The target is phosphocarrier protein HPr from Oscillospiraceae, and the binder is a 92-residue minibinder.

Target sequence: MFTAQITVPNETGLHARPASALVRLCKQYQSSIHIRHGELDIDAKSIVRLLACGLSQHARIELVVEGEDEAEAGSAVAEFIRSLTD

Starting binder sequence: SLSPREMRLLYLHRIERAEEDERIAIVREGFRTVIRKYGLTGVELESDGDTVVITVEGRTYTFSKEGSADEIEIEFAEAWEDIINLVRRLLQ

Backbone model:
Amino acid sequence: MFTAQITVPNETGLHARPASALVRLCKQYQSSIHIRHGELDIDAKSIVRLLACGLSQHARIELVVEGEDEAEAGSAVAEFIRSLTD
Amino acid sequence: SLSPREMRLLYLHRIERAEEDERIAIVREGFRTVIRKYGLTGVELESDGDTVVITVEGRTYTFSKEGSADEIEIEFAEAWEDIINLVRRLLQ
Repeated sequence: MFTAQITVPNETGLHARPASALVRLCKQYQSSIHIRHGELDIDAKSIVRLLACGLSQHARIELVVEGEDEAEAGSAVAEFIRSLTD
Repeated sequence: SLSPREMRLLYLHRIERAEEDERIAIVREGFRTVIRKYGLTGVELESDGDTVVITVEGRTYTFSKEGSADEIEIEFAEAWEDIINLVRRLLQ
């Protein structure tokens, strides 16, 4: 199981365009990919769930990745979120 | 009355739950509804039973009956973001 603590860096957060890019990235991997924020546990392969959550700047999230390719998937997703810019 | 952002989630939930042969009709309904509600003139919508093509200020999105639910949802969310931006400018 791969886990990482991430703070959403950019002013606009995970709005539709970066959210859809994140979903497309996550779908390249076999692993289960979840983002935990407060009491919420979000399937990062679901654009509907990501947009409903509304992850904004300074949101502290836990990335949880589990599967055959969890190390590669976890590293790629963590880097994607940490590198978000406006 | 729902905001454009609330309308997007409503239609995304409907697309997610829909049967394969219903998704394009929901996409079409969503775009027609928001265009009519706000009288949008910067948007062109073309559709038949199998496809929807929407152009928002020069950016074109295509939805096909043969597209996966995930692809339709992602493209819908992106196209709708352009609509949200257009509506926001009109209401200023």

The structures described here are computed, and so are the verdicts on binding: no laboratory affinity measurement supports any of them.

The first step pairs two replacements in the binder, p.Leu9Val/p.Glu81Asp. Leu9, on helix 1, packs against the target's Leu51 and Ala52, while Glu81, on helix 3, rests against the target's Ala16. The double replacement was evaluated for its effect on binding to the target, and the predicted call is unfavorable, so the working design remains the starting one. Asp81 still packs on Ala16, but Val9 holds no steady contact with the target. Glu16 of the binder gains packing on the target's Val48, which does not offset the loss. Valine is smaller than leucine and probably falls short of the nonpolar surface that Leu9 covers, although the pair does not separate the two effects.

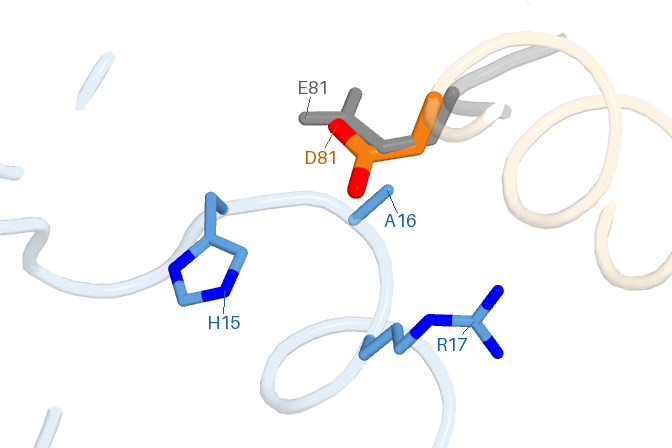
Close-up of p.Glu81Asp, with the old side chain in gray, the new one in orange and the target's His15, Ala16 and Arg17 in blue. These views use one predicted model apiece and draw its polar contacts as dashes; the text counts only contacts that most of the models share.

The second step is p.Leu12Arg/p.Glu81Ala. Leu12 sits on helix 1 of the binder and packs on the target's Val48; Glu81 again starts from its contact with Ala16. For this variant, the predicted binding affinity declines sharply, and the working design is unchanged. The model finds no dependable placement for the altered binder, so no new contacts can be read for either residue. A likely reason is that arginine brings a positive charge to a spot where leucine meets a nonpolar valine, but the share owed to Ala81 is unknown.

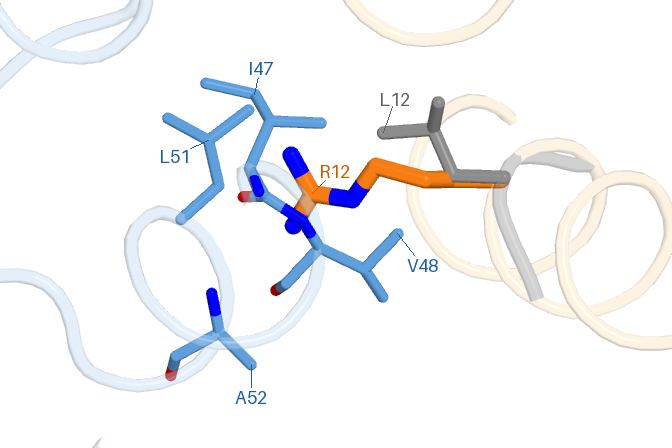
Close-up of p.Leu12Arg, laid onto the earlier design's pose, with the target's Ile47, Val48, Leu51 and Ala52.

The third step, p.Glu16Asn/p.Asp82Glu, alters two acidic residues of the binder. Glu16 on helix 1 forms a salt bridge with the target's Arg49, and Asp82 on helix 3 forms one with the target's Arg17. All told, the double variant is predicted to bind the target much more weakly, and it is not carried forward. Asn16 makes only slight contact with Val48, Glu82 has no lasting contact, and Leu12 loses its packing on Val48. Both salt bridges are gone. Asparagine carries no charge to pair with Arg49, whereas Glu82 keeps its charge but not its partner.

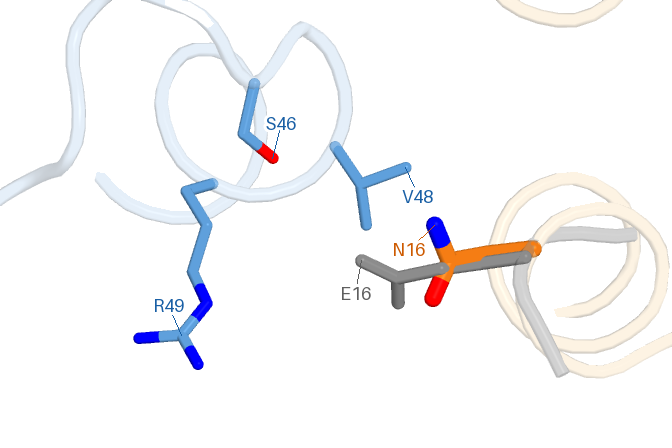
Close-up of p.Glu16Asn, with the target's Ser46, Val48 and Arg49.

The fourth step is p.Leu12Phe/p.Asp70Gln. In the working design Leu12 packs on the target's Val48, and Asp70, on helix 3, both packs on the target's Lys27 and forms a salt bridge with it. The pair was evaluated for its effect on binding to the target, and the computed call is unfavorable; the working design stands. Phe12 reaches both Val48 and Leu51, yet Leu9 loses its contacts with Leu51 and Ala52, and His13 loses its packing on Val48. Gln70 keeps a hydrogen bond to Lys27 but, being neutral, cannot keep the salt bridge. The larger aromatic ring may displace its neighbors, though the two replacements are not tested apart.

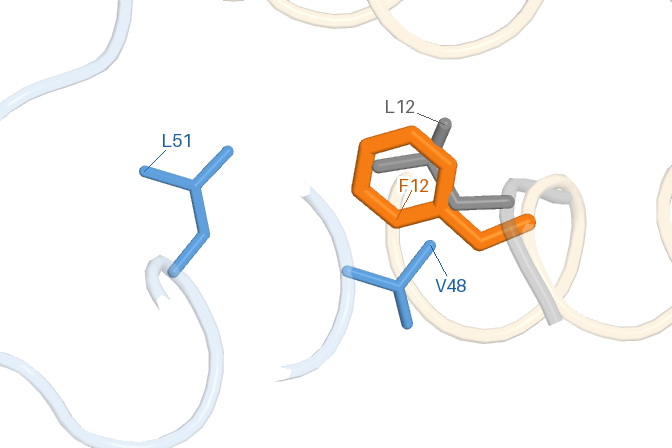
Close-up of p.Leu12Phe, with the target's Val48 and Leu51.

The fifth step is a single replacement, p.Leu10Tyr. Leu10 lies on helix 1 of the binder and has no steady contact with the target. For the p.Leu10Tyr variant, the predicted binding affinity holds steady, and the working design keeps its leucine. Tyr10 makes no steady contact either. Elsewhere, Glu78 of the binder gains a salt bridge with the target's Arg17, while Leu9 loses its packing on Leu51. A small effect is unsurprising for a residue that does not touch the target, and the two distant changes may roughly cancel.

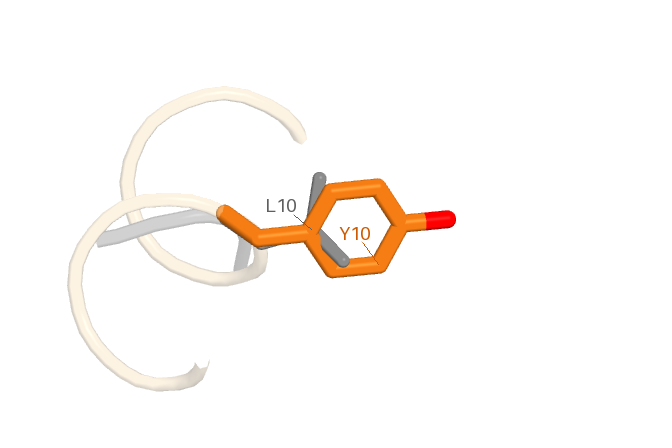
Close-up of p.Leu10Tyr, where no target residue is close enough to be drawn.

The sixth step combines p.Arg59Glu/p.Asp70Asn. Arg59, on strand 3 of the binder, packs on the target's Arg17 even though the two carry like charges. Asp70 packs on and forms a salt bridge with the target's Lys27. All told, the double variant is predicted to bind the target more weakly, so the working design does not change. Glu59 has the charge to attract Arg17 but forms no steady contact with it. Asn70 still packs on Lys27, without the salt bridge, as expected for a neutral side chain. Either loss could contribute to the result.

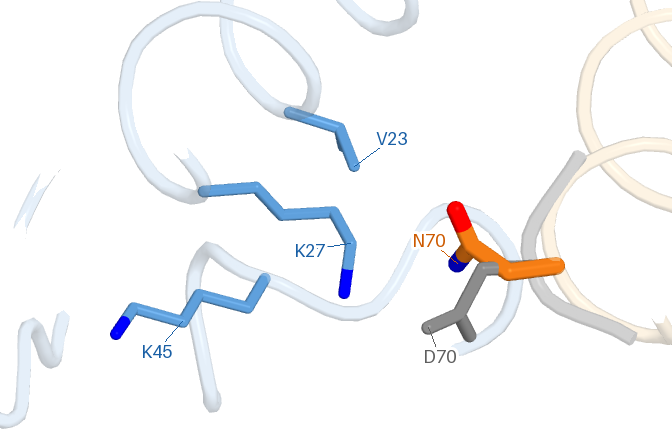
Close-up of p.Asp70Asn, with the target's Val23, Lys27 and Lys45.

The seventh step takes p.Asp82Glu by itself. Asp82, on helix 3 of the binder, forms a salt bridge with the target's Arg17. The replacement was evaluated for its effect on binding to the target, and the modelled call is unfavorable; aspartate stays in the working design. Glu82 holds no steady contact with the target. Since both residues are acidic, charge alone does not explain the difference; the longer side chain apparently does not suit this position. The decline is smaller than when p.Glu16Asn is also present, which suggests that the asparagine at position 16 does harm of its own.

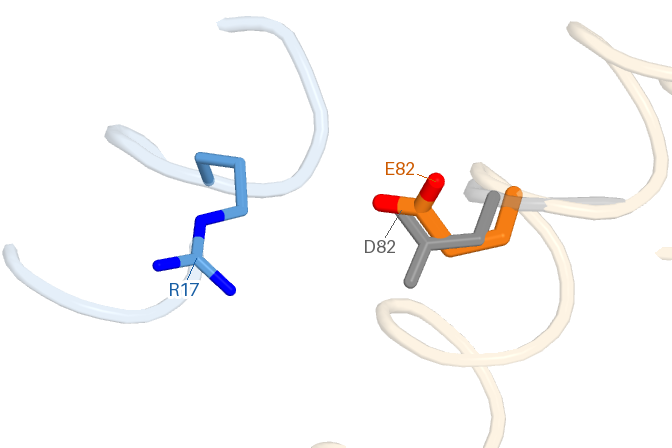
Close-up of p.Asp82Glu, with the target's Arg17.

The eighth step is p.Ile74Met, also a single replacement. Ile74 sits on helix 3 of the binder and packs on four target residues: Ser20, Val23, Arg24 and Ile47. For the p.Ile74Met variant, the predicted binding affinity improves, and methionine enters the working design. Met74 packs on the same four residues. In addition, Glu16 gains packing on the target's Val48, and Glu71 of the binder gains a salt bridge with the target's Arg24. Methionine is nonpolar like isoleucine but longer and more flexible, which may let it fit this mixed surface better.

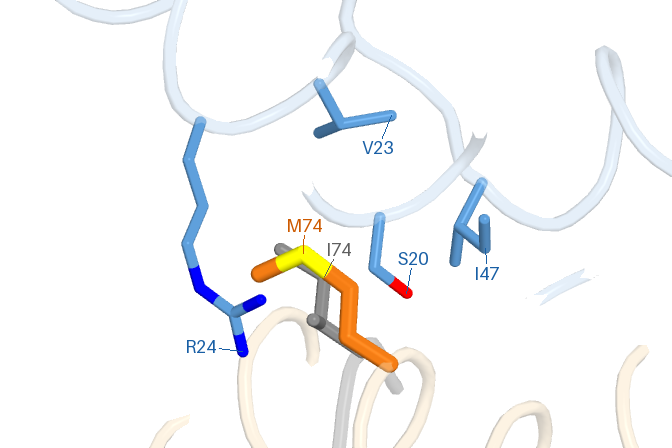
Close-up of p.Ile74Met, with the target's Ser20, Val23, Arg24 and Ile47.

The ninth step, built on the methionine variant, is p.Glu78Leu. Glu78, on helix 3 of the binder, now packs on the target's Arg17 and Ser20, forms salt bridges with Arg17 and Arg24, and hydrogen-bonds to Ser20. All told, the p.Glu78Leu variant is predicted to bind the target more weakly, and glutamate is retained. Leu78 packs on Ala16 and Arg17 but has no charge or polar group with which to replace the salt bridges or the hydrogen bond. The salt bridge between the binder's Glu71 and Arg24 also disappears. The lost polar contacts probably outweigh the added nonpolar one.

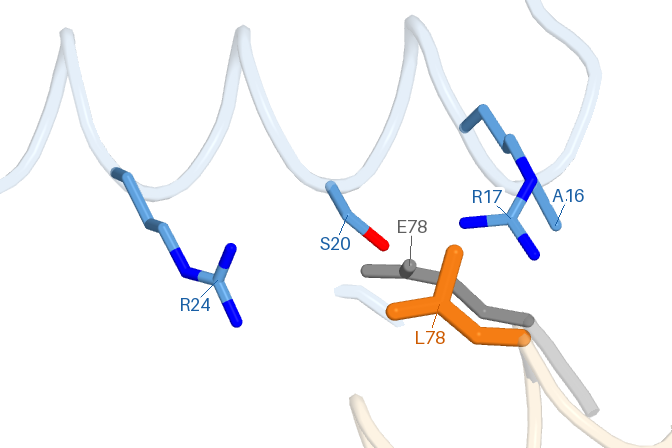
Close-up of p.Glu78Leu, with the target's Ala16, Arg17, Ser20 and Arg24.

The tenth step is p.Glu16Thr/p.Arg59Tyr. Glu16 packs on the target's Val48 and forms a salt bridge with Arg49, while Arg59 lies near the like-charged Arg17 of the target. The pair was evaluated for its effect on binding to the target, and the predicted call is strongly unfavorable, leaving the working design as it was. Thr16 keeps only a slight touch on Val48, and Tyr59 has no steady contact. Threonine is neutral and cannot form the salt bridge with Arg49, a plausible part of the loss. How much the tyrosine adds is not isolated.

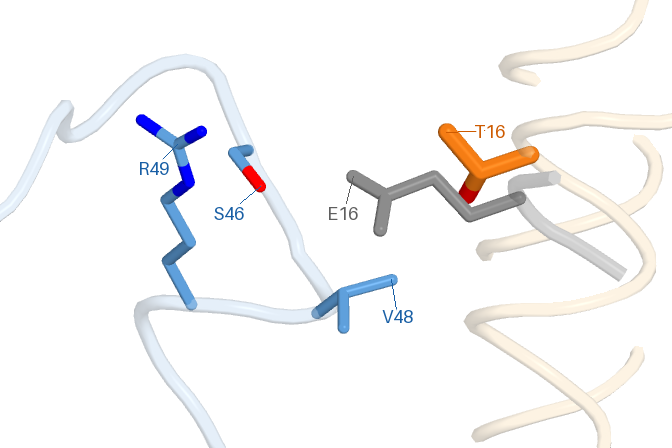
Close-up of p.Glu16Thr, with the target's Ser46, Val48 and Arg49.

The eleventh step is p.Ile26Val/p.Ser68Pro. Ile26 is on helix 2 of the binder and Ser68 is in a loop; neither has steady contact with the target. For the double variant, the predicted binding affinity improves, and both replacements join the working design. Val26 and Pro68 do not touch the target steadily either, so direct contacts do not explain the gain. Proline restricts the backbone, and a steadier loop is one possible reason, but the pair leaves open which replacement helps.

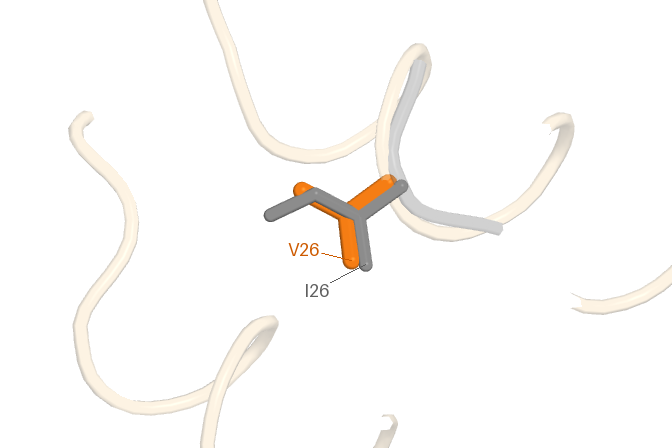
Close-up of p.Ile26Val, where no target residue is close enough to be drawn.

The twelfth step is p.Leu12Arg/p.His13Ile. Both original residues are on helix 1 of the binder, and both pack on the target's Val48. All told, the double variant is predicted to bind the target much more weakly, and the working design keeps Leu12 and His13. No reliable placement emerges for the variant, so its contacts cannot be interpreted. This is the second sharp decline with arginine at position 12, each time beside a different partner. That pattern points toward the charged side chain being unsuitable next to Val48, without clearing the isoleucine at position 13.

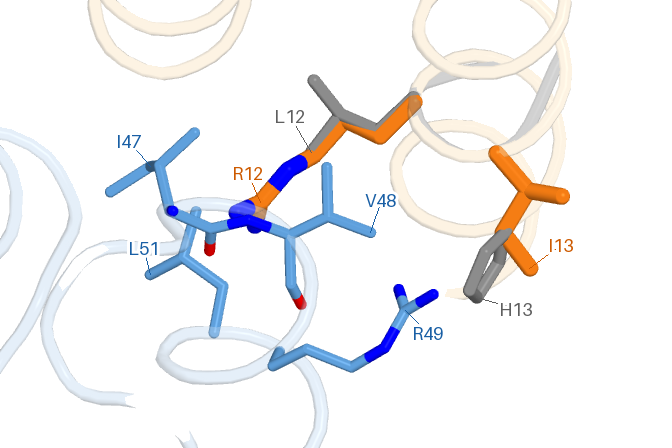
Close-up of p.Leu12Arg/p.His13Ile, laid onto the earlier design's pose, with the target's Ile47, Val48, Arg49 and Leu51.

The thirteenth step is p.Met74Glu/p.Trp80Tyr. Met74 packs on the target's Ser20, Val23, Arg24 and Ile47; Trp80, also on helix 3 of the binder, has no steady target contact. The pair was evaluated for its effect on binding to the target, and the computed call is strongly unfavorable, so neither replacement is kept. The model gives no trustworthy arrangement for the variant. Glutamate could in principle attract Arg24, but its charge is poorly matched to Val23 and Ile47, which is a likely source of trouble. The effect of Tyr80 remains unknown.

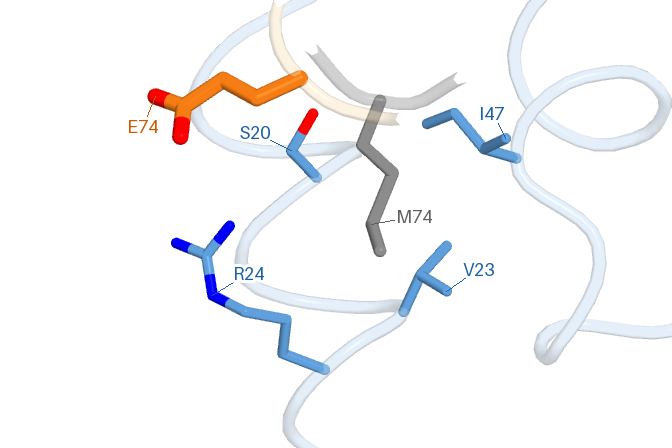
Close-up of p.Met74Glu, with the target's Ser20, Val23, Arg24 and Ile47.

The fourteenth step is p.His13Arg/p.Glu78Ile. His13 packs on the target's Val48. Glu78 packs on Ala16, Arg17 and Ser20, forms salt bridges with Arg17 and Arg24, and hydrogen-bonds to Ser20. For the double variant, the predicted binding affinity holds steady, and the working design is left unchanged. Arg13 only grazes Val48 and Ala52. Ile78 loses the salt bridges and the hydrogen bond but still packs on all three residues that Glu78 covers. That retained packing may compensate in part, whereas Leu78 in the earlier variant does not reach Ser20; the partner at position 13 keeps the comparison from being clean.

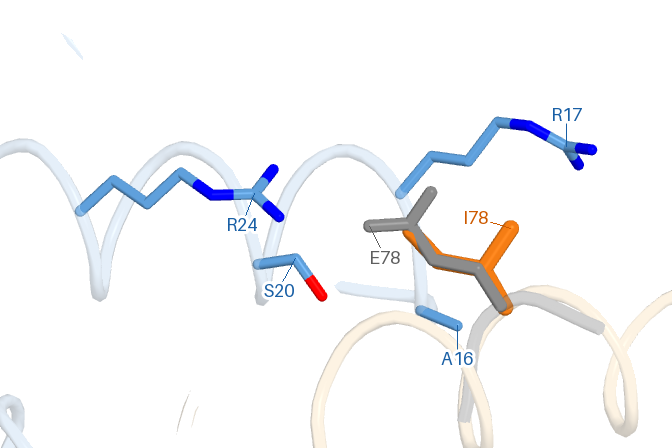
Close-up of p.Glu78Ile, with the target's Ala16, Arg17, Ser20 and Arg24.

The fifteenth step is p.Glu16Thr/p.Arg59Asp. Glu16 packs on Val48 and forms its salt bridge with the target's Arg49; Arg59 packs on the like-charged Arg17. All told, the double variant is predicted to bind the target more weakly, and the working design holds. Thr16 barely reaches Val48, and Asp59 finds no steady contact. As before, a neutral residue at position 16 forfeits the salt bridge with Arg49. At position 59, an acidic residue once more fails to pair with Arg17.

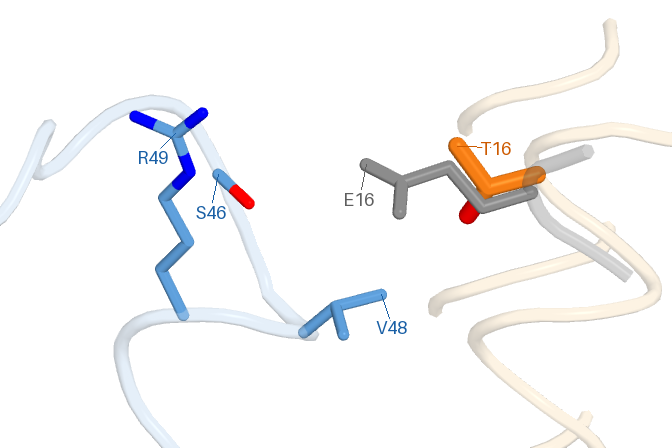
Close-up of p.Glu16Thr in the variant that also carries p.Arg59Asp, with the target's Ser46, Val48 and Arg49.

The sixteenth step is p.Arg59Thr/p.Tyr61His, two replacements on strand 3 of the binder. Arg59 packs on the target's Arg17 despite the like charge, and Tyr61 hydrogen-bonds to the same arginine. The pair was evaluated for its effect on binding to the target, and the predicted call is neutral, so it is not adopted. Thr59 and His61 each make only slight contact with Arg17. Losing the like-charged neighbor may offset the loss of packing and of the hydrogen bond, but the pair does not show this directly.

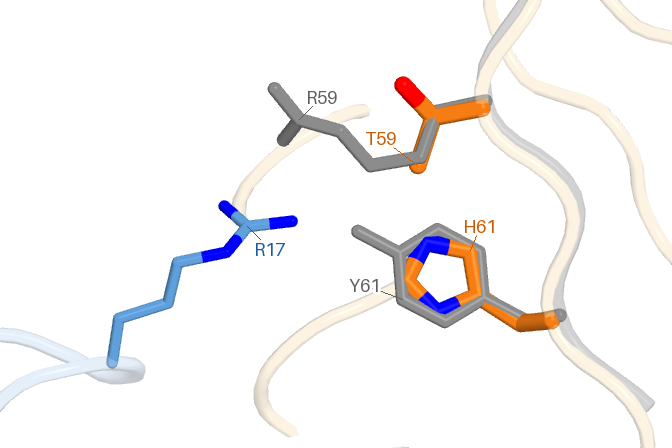
Close-up of p.Arg59Thr/p.Tyr61His, with the target's Arg17.

The best design overall is therefore the starting binder with p.Ile74Met, p.Ile26Val and p.Ser68Pro, and it is predicted to bind far better than the start.

Final binder sequence: SLSPREMRLLYLHRIERAEEDERIAVVREGFRTVIRKYGLTGVELESDGDTVVITVEGRTYTFSKEGPADEIEMEFAEAWEDIINLVRRLLQ

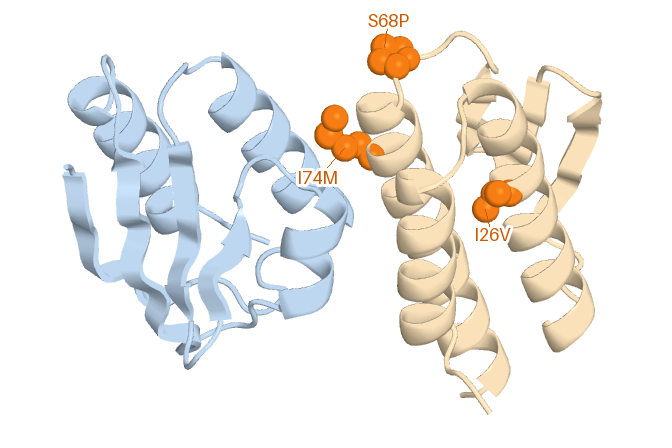
The whole final complex, with the target in pale blue, the binder in pale orange and the side chains that differ from the start as orange spheres.

Taken together, the predictions favor a binder that sets two helices against this target, with nonpolar side chains at the center and acidic ones facing the target's arginines and lysine. On helix 3, position 74 calls for a long, flexible nonpolar residue: methionine improves on isoleucine in a clean single test, while glutamate, tested beside another replacement, accompanies a sharp loss. On helix 1, leucine is the best residue tried at positions 9 and 12. Arginine at position 12 is the choice to avoid most firmly, and phenylalanine there also does worse, although every one of these variants carries a second replacement.

The acidic positions each have a basic partner on the target: Glu16 with Arg49, Asp70 with Lys27, Glu71 with Arg24, Glu78 with Arg17 and Arg24, and Asp82 with Arg17. Length matters as well as charge, since glutamate alone at position 82 weakens predicted binding. Neutral residues at 16 and 70 appear only in weaker pairs, so keeping the acid is the safer choice. Position 78 is less strict: leucine alone does worse, but isoleucine is tolerated alongside p.His13Arg.

Around Arg17, reversing the charge at position 59 brings no salt bridge and no gain, while threonine there is tolerated together with histidine at position 61. Finally, residues away from the interface deserve attention too, because p.Ile26Val/p.Ser68Pro improves the prediction without any steady contact with the target, for reasons the contacts do not reveal.